Student: The target is a DUF2267 domain-containing protein from Micrococcales, possibly a single domain of it: MQFDQFVDLVAKRANVPPSRAQTLTYDTLRTLAERISGGEARDLAAQLPAELKPMLSELVEENAEDFDVDEFVRRLAERAGVNEEAAREAARAVMVTLREAVSPGEWDEITSQLSADYNELVGPAAT

The starting design is a 64-residue minibinder: SSAQIRYLKRDIAKAKRMIERLEEKYDYLVESGASEEEIAETAKLIKAFKKFLKTLEQELEKAQ

Computed backbone of the complex, before any changes:
């Protein structure tokens, strides 16, 4: 999936302008990079358009933090300057688009690192 | 609106920090003798983030 296509899908799914969708994608990938291992963040970046790779490789920390979906949403809301409802909508839009952009094997690796509460962002309703 | 102005200022600051980090990476790659492909890729990213920064700055100007 190309970068412009990724951003346009997020914009449509989150009902925001493309410039806002780009920033929300950036903030969501940064929050995800804190939650998954550094090795998995690098593997994910390898399957993404060049413009998204720095969010996962340039700012990544090696040690994953173990936090639940509510904390994920809180961090995203803080980064993006939106309320938690808007952050949940943005996170779902990004994660659905991410699933479509990466191989099934990479998606399985990412979701294997997430606790079951993350199903509201990555679960069967997204399929 | 004031909410729009707040997130635009935040996003501009984030874009500037990313550009600074990519410029530092560019300088390191050149000094360390990295491949021409890796240097060119980093330069393209700097250009893309500078273009995005200009878009955000124009949106902020319209919102003020």
């Amino acid at each position: 999936m190309q970068f412009d296509q990724f951003v346009d899908l997020v914009a449509k799914r989150a009902n925001v302008p493309p410039s806002r969708a780009q920033t929300l994608t950036y903030d969501t990938l940064r929050t995800l990079a804190e939650r998954i291992s550094g090795g998995e963040a690098r593997d994910l970046a390898a399957q993404l358009p060049a413009e998204l790779k720095p969010m996962l490789s340039e700012l990544v920390e090696e040690n994953a933090e173990d936090f639940d979906v509510d904390e994920f949403v809180r961090r995203l809301a803080e980064r993006a300057g939106v309320n938690e409802e808007a952050a949940r909508e943005a996170a779902r839009a990004v994660m659905v688009t991410l699933r479509e952009a990466v191989s099934p094997g990479e998606w399985d690796e990412i979701t294997s690192q997430l606790s079951a509460d993350y199903n509201e962002l990555v679960g069967p309703a997204a399929t | 609106s004031s909410a729009q102005i707040r997130y635009l200022k935040r996003d501009i600051a984030k874009a500037k920090r990313m550009i600074e980090r990519l410029e530092e990476k560019y300088d390191y790659l050149v000094e360390s003798g990295a491949s021409e492909e890796e240097i060119a890729e980093t330069a393209k990213l700097i250009k893309a983030f500078k273009k995005f920064l200009k878009t955000l700055e124009q949106e902020l100007e319209k919102a003020q």

Where do they meet?

Tutor: Every structure and outcome here is a computed prediction, with no assay behind it. The binder's two helices lie against a mostly helical target surface that includes S19, R20, Q22, T23, Y26 and D27, the stretch from A50 to L59, and R79 and A80. Binder D11, for example, forms a salt bridge with target R20 and a hydrogen bond with target T23. Each variant is built on the running best and compared with it.

Student: Binder K25 makes a salt bridge with target E58, and binder F49 rests on target M55. Will the target be bound less tightly after K25Q+F49Y?

Tutor: Yes, less tightly, the prediction says. The binder docks differently, with Q25 free of lasting contact and Y49 lying against target P54 and S57, hydrogen bonding to the serine. Losing a charge pair or adding a hydroxyl at a hydrophobic contact could each be responsible. The start remains the running best.

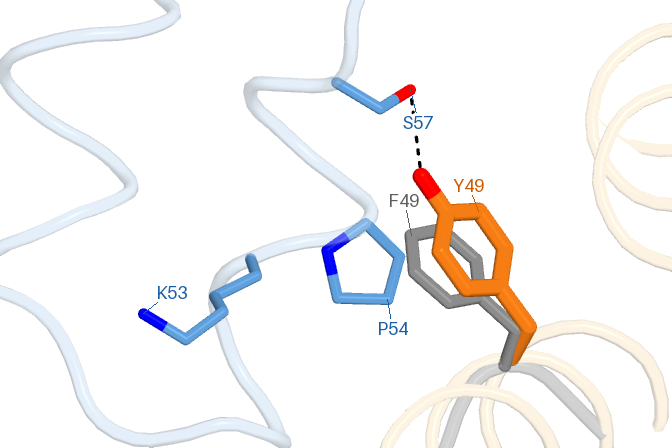
F49Y near target K53, P54 and S57, with the old binder laid onto the new pose, the old side chain gray, the new one orange and target residues blue. These views use one predicted model apiece and draw its polar contacts as dashes; a bond that most other predictions lack is treated as absent in the text.

Student: Binder K14 pairs with target D27 and hydrogen bonds to the backbone of target R79. Binder R21 leans on target L59, and binder L56 grazes target S19. Claim: K14L+R21L+L56I is a better binder than the running best. Agree or disagree?

Tutor: Disagree; it is predicted to bind worse. The binder moves, leaving L14 only brushing target R30 and L59, L21 against target E58, and I56 without a partner. Leucine cannot make either of lysine's polar bonds, a plausible cost, though the mutations aren't separated here.

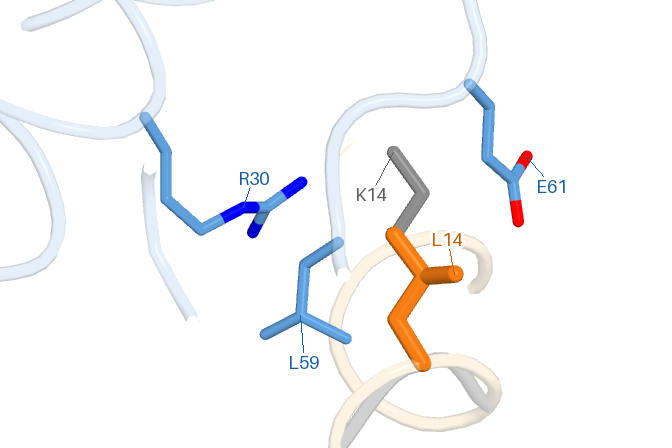
K14L with target R30, L59 and E61, the old binder overlaid on the new pose.

Student: Binder Y7 lies against target R20, and binder R10 against target A80. Should I expect Y7Q+R10L to leave binding intact, or change it?

Tutor: Expect a change for the better, making this the running best. Q7 stays against R20 and hydrogen bonds both to it and to the backbone of A80. L10 only skims target R79 to G81, and binder M18 loses touch with target Y26 and L59. The glutamine's bonds may help, as may removing a positive charge near the target's arginines.

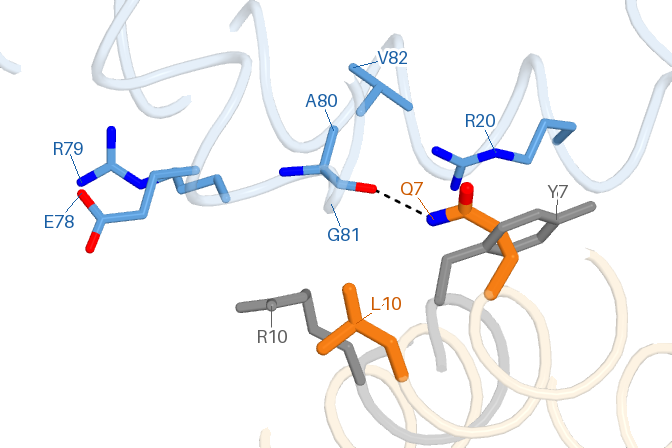
Y7Q+R10L beside target R20, R79, A80 and G81.

Student: Binder F52, on the second helix, sits against target S19, Q22 and Y26. Will the target be bound less tightly after F52L?

Tutor: Yes, less tightly in the model, so F52 stays. Leucine keeps S19 and Q22 but loses Y26, and binder L45 comes away from target A50. A smaller, branched side chain probably covers this surface less well than a flat ring.

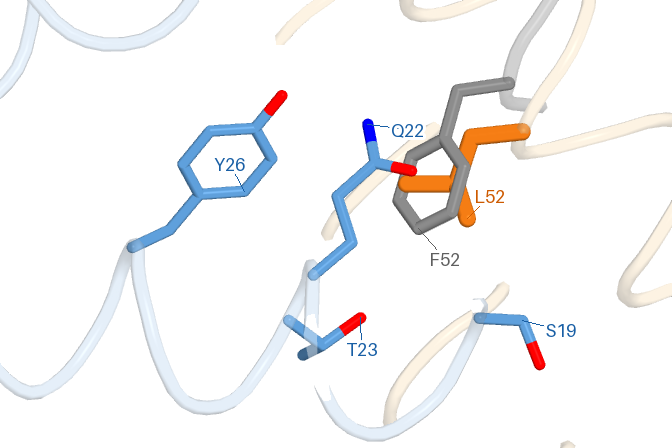
F52L with target S19, Q22, T23 and Y26.

Student: Binder K14 still holds target D27 and the backbone of target R79. Claim: K14S is a better binder than the running best. Agree or disagree?

Tutor: Disagree; predicted binding is far worse. S14 makes only glancing contact with target D27 and R30. Binder M18 and R21 pick up contacts elsewhere, yet the variant still falls well short. Serine is polar but short and uncharged, so lysine's reach and charge seem to be what matter.

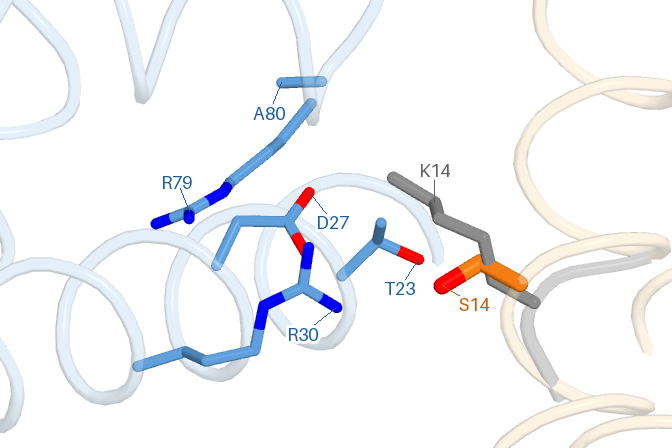
K14S among target T23, D27, R30 and R79.

Student: Binder A48 just brushes target E51. Should I expect A48F to leave binding intact, or change it?

Tutor: Change it, for the better, by the prediction, and it becomes the running best. The ring settles against target F3 and E51, probably filling space that alanine leaves open. Elsewhere, binder M18 regains target L59, and binder R21 hydrogen bonds to the backbone of target E58.

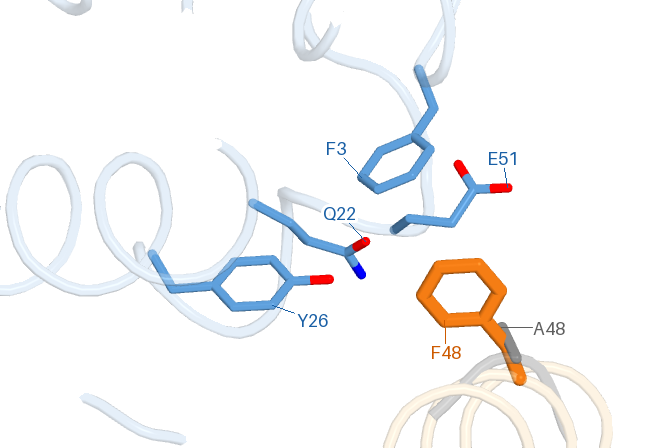
A48F with target F3, Q22, Y26 and E51.

Student: So binder R21 now has that backbone bond and also rests on target L59. Will the target be bound less tightly after R21F?

Tutor: No, about equally tightly, as modelled. F21 lies against target E58, perhaps trading a hydrogen bond for surface contact of similar worth. The running best keeps R21.

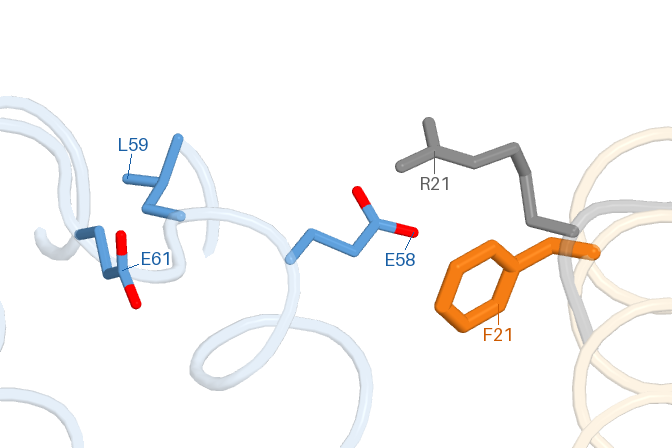
R21F near target E58, L59 and E61.

Student: Binder A15 and K44 have no lasting contact with the target, while binder R21 engages target E58 and L59. Claim: A15V+R21F+K44Y is a better binder than the running best. Agree or disagree?

Tutor: Agree, it is predicted to bind better, and all three mutations carry forward. Y44 lies along target E51 and hydrogen bonds to it, F21 covers target E58 and L59, and V15 stays off the target. Since R21F alone is neutral, the tyrosine is a tempting explanation, but valine could act within the binder, or the mutations could work together.

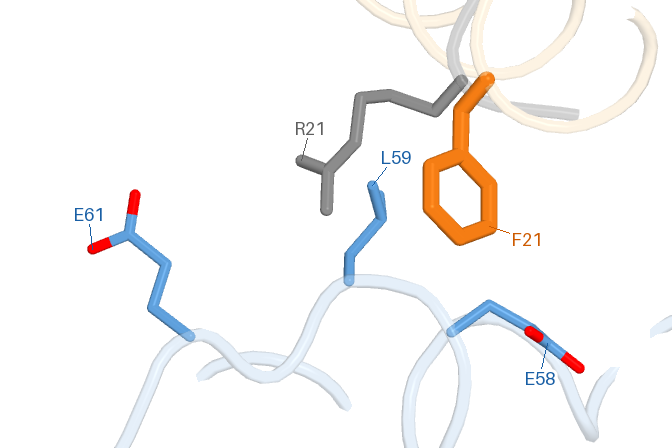
R21F, as part of the triple variant, with target E58, L59 and E61.

Student: In this new running best, binder M18 nestles against target P54 and M55. Should I expect M18I to leave binding intact, or change it?

Tutor: Expect it to stay intact. Isoleucine loses P54 but keeps M55, which suggests that another hydrophobic side chain can serve here. With no gain, M18 stays.

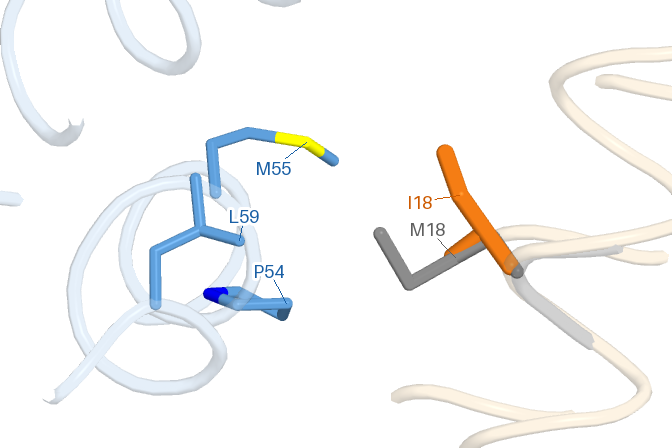
M18I beside target P54, M55 and L59.

Student: Binder Q7 touches target R20 and hydrogen bonds to the backbone of target A80, and binder F48 meets target F3 and E51. Will the target be bound less tightly after Q7Y+F48A?

Tutor: No, predicted binding is about equally tight, and the running best stands. Y7 keeps only R20, A48 hardly reaches E51, and binder K14 ends up near the like charge of R20. The contacts don't explain why undoing earlier mutations costs so little. Perhaps those added since make them less necessary.

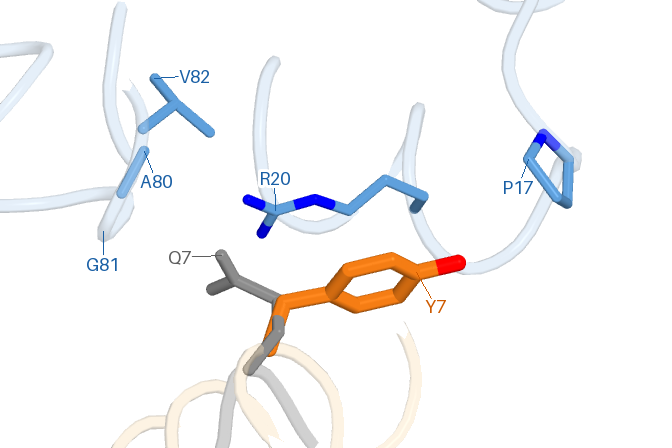
Q7Y with target P17, R20, A80 and G81.

Student: Binder Y28 has no regular partner on the target. Claim: Y28R is a better binder than the running best. Agree or disagree?

Tutor: Disagree; the prediction is about equal, so Y28 stays. Arginine finds no partner either, which probably leaves its charge with little to contribute.

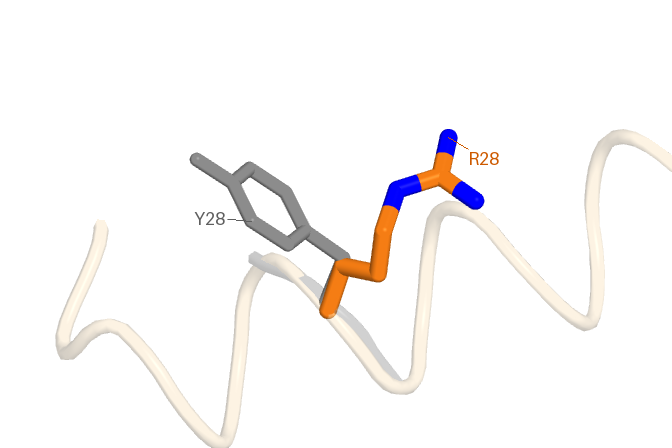
Y28R, with no target residue close enough to draw.

Student: Binder E37 and A40, early in the second helix, don't engage the target. Should I expect E37D+A40E to leave binding intact, or change it?

Tutor: Leave it intact, according to the model. Both new side chains remain clear of the target, so the extra negative charge seems to go unnoticed. Neither is kept.

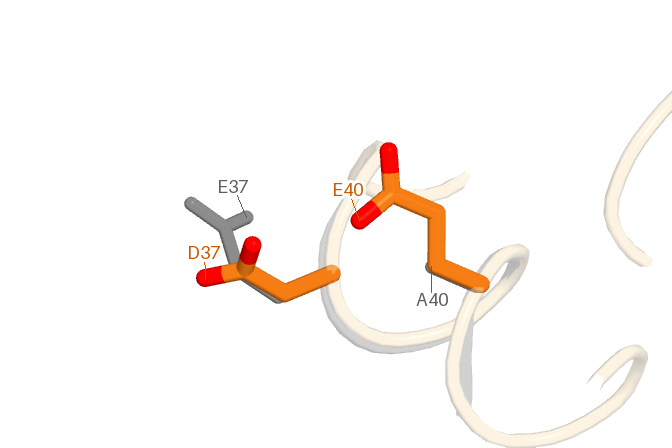
E37D+A40E, with no target residue near enough to show.

Student: Binder F52 now contacts target S19, Q22, T23 and Y26. Will the target be bound less tightly after F52Y?

Tutor: Yes, far less tightly in the prediction, so F52 remains. Y52 hydrogen bonds to T23 and the backbone of S19 and still touches Q22, but it loses Y26, while binder F49 loses target M55. Accommodating the hydroxyl probably pulls the ring out of a snug fit. New hydrogen bonds need not repay lost packing.

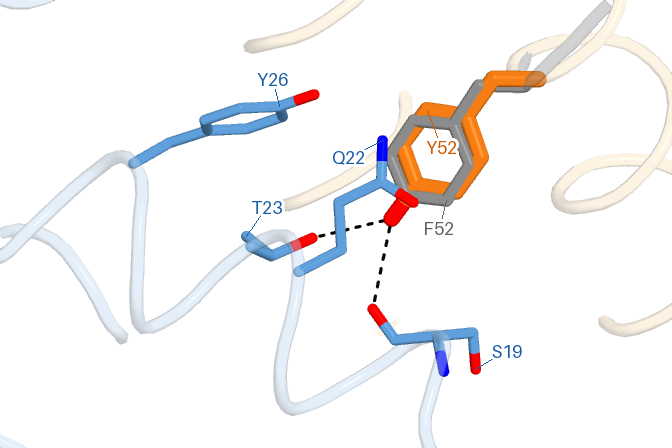
F52Y among target S19, Q22, T23 and Y26.

Student: Neither E24 nor E36 of the binder holds on to the target. Claim: E24R+E36Q is a better binder than the running best. Agree or disagree?

Tutor: Disagree; it's computed to be about equal and isn't adopted. The binder becomes more positive, but R24 and Q36 form no lasting contacts, likely why little changes.

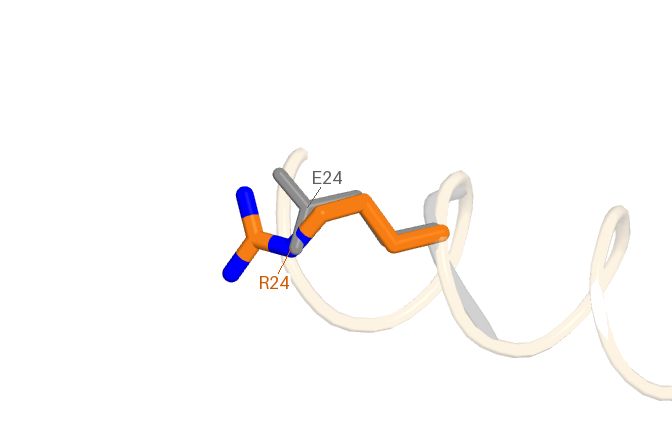
E24R, with no target residue within drawing range.

Student: Binder R6 also lacks a settled contact with the target. Should I expect R6H to leave binding intact, or change it?

Tutor: Expect it to remain intact. Histidine grazes target G81, apparently too lightly to matter, and the running best keeps R6.

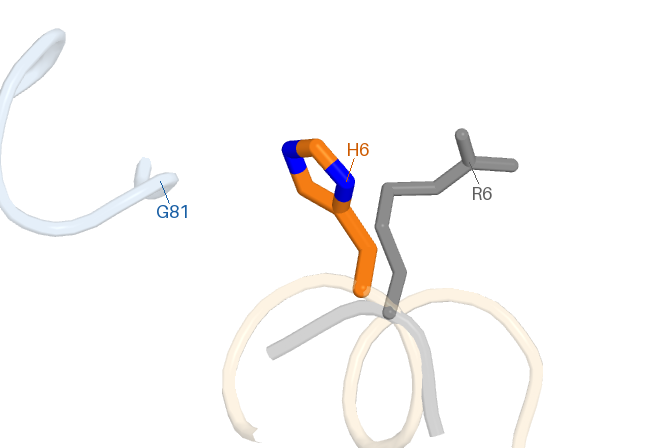
R6H near target G81.

Student: Binder F21 covers target E58 and L59, and binder F52 sits against target S19, Q22, T23 and Y26. Will the target be bound less tightly after F21I+F52I?

Tutor: Yes, modelled binding is far weaker, and both rings stay. I21 keeps only E58, and I52 just skims Q22 and Y26. The hydrogen bonds from binder D11 to target T23 and from binder E59 to target S19 also disappear. I suspect position 52, given the other substitutions there, but F21I may contribute.

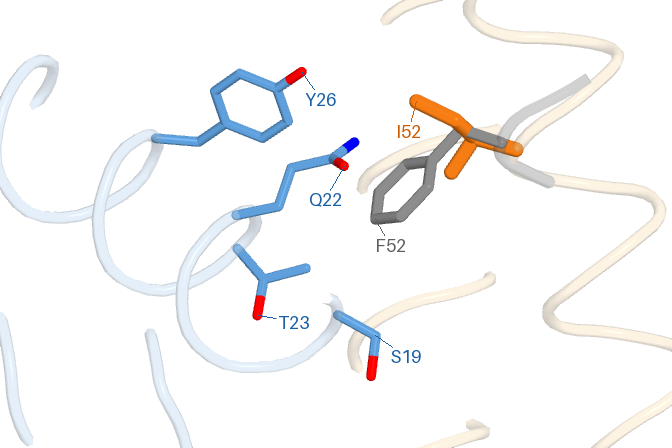
F52I with target S19, Q22, T23 and Y26.

Student: Binder K9 makes no persistent contact with the target. Claim: K9R is a better binder than the running best. Agree or disagree?

Tutor: Disagree; it's predicted to be about equal, so K9 stays. Arginine preserves the charge and likewise stays off the target. Binder F21 loses contact with target E58, at no evident cost.

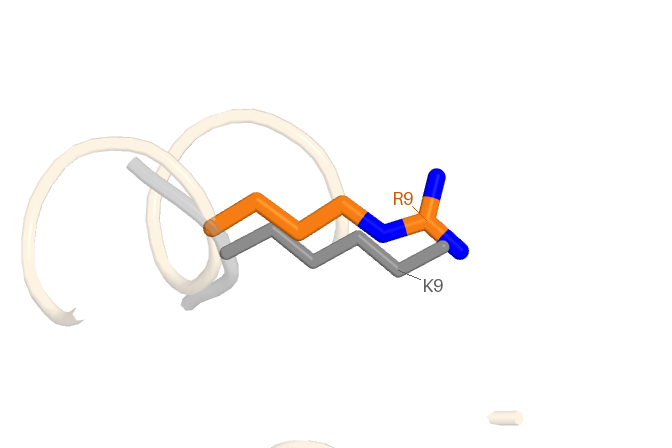
K9R, with no target residue close enough to appear.

Student: Binder L45 rests on target A50, and binder E59 hydrogen bonds to target S19. Should I expect L45E+E59K to leave binding intact, or change it?

Tutor: Expect a large change for the worse. The binder slides, placing E45 against the like charge of target E58, while K59 bonds to the backbone of target R79. Binder Q7 comes off target R20, and binder D11 loses its bonds to target R20 and T23. Charging a hydrophobic contact or reversing the charge near S19 could each unseat the binder. The running best is unchanged.

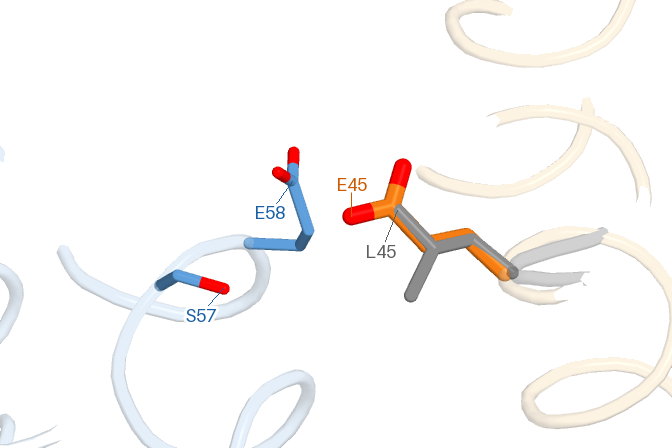
L45E by target S57 and E58, with the old binder superimposed on the new pose.

Student: Binder Q7 still meets target R20 and the A80 backbone, and binder F48 meets target F3 and E51. Will the target be bound less tightly after Q7W+F48S?

Tutor: No, about equally tightly by the prediction, and neither mutation is kept. W7 lies against R20 without the backbone bond, and S48 only brushes E51. As with Q7Y+F48A, the rest of the interface may compensate, or a ring at 7 may offset the one lost at 48.

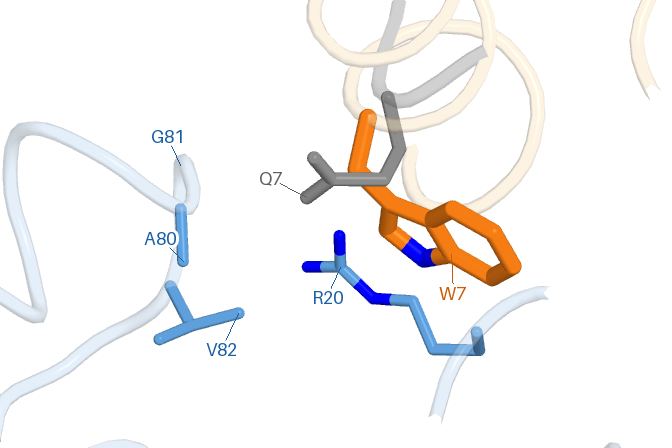
Q7W beside target R20, A80, G81 and V82.

Student: Which design comes out best overall?

Tutor: The one carrying Y7Q+R10L+A15V+R21F+K44Y+A48F. It is predicted to bind far better than the start, with a confidently modelled interface. Its sequence is: SSAQIRQLKLDIAKVKRMIEFLEEKYDYLVESGASEEEIAETAYLIKFFKKFLKTLEQELEKAQ

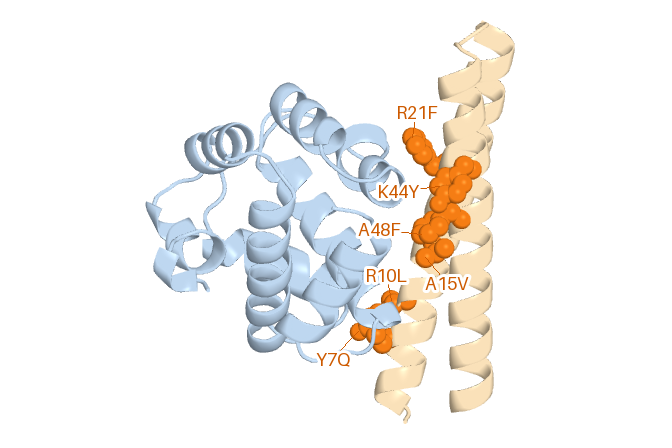
The final complex, with the target pale blue, the binder pale orange and side chains that differ from the start as orange spheres.

Student: What does this target want from a binder?

Tutor: The predictions most clearly favor a long, positive side chain at binder position 14, reaching target D27 and the R79 backbone, and phenylalanine at 52, against target S19, Q22, T23 and Y26. Around these, the best model has binder D11 bonded to target R20 and T23, binder E59 to target S19, and binder K25 to target E58. Hydrophobic binder residues at 18, 21, 45 and 49 cover target Y26, A50, P54, M55 and L59. Apart from 18 and 21, these supporting positions are never changed singly, so their individual worth is uncertain.

The predictions also favor extending the interface with aromatic residues at binder 44 and 48, toward target E51 and F3, although F48 proves dispensable in later paired variants, and position 7 then accepts glutamine or a ring. They argue against a short or uncharged residue at 14, against branched side chains or an added hydroxyl at 52, and against the pairs K25Q+F49Y and L45E+E59K. Changing charges that stay away from the target brings little predicted benefit.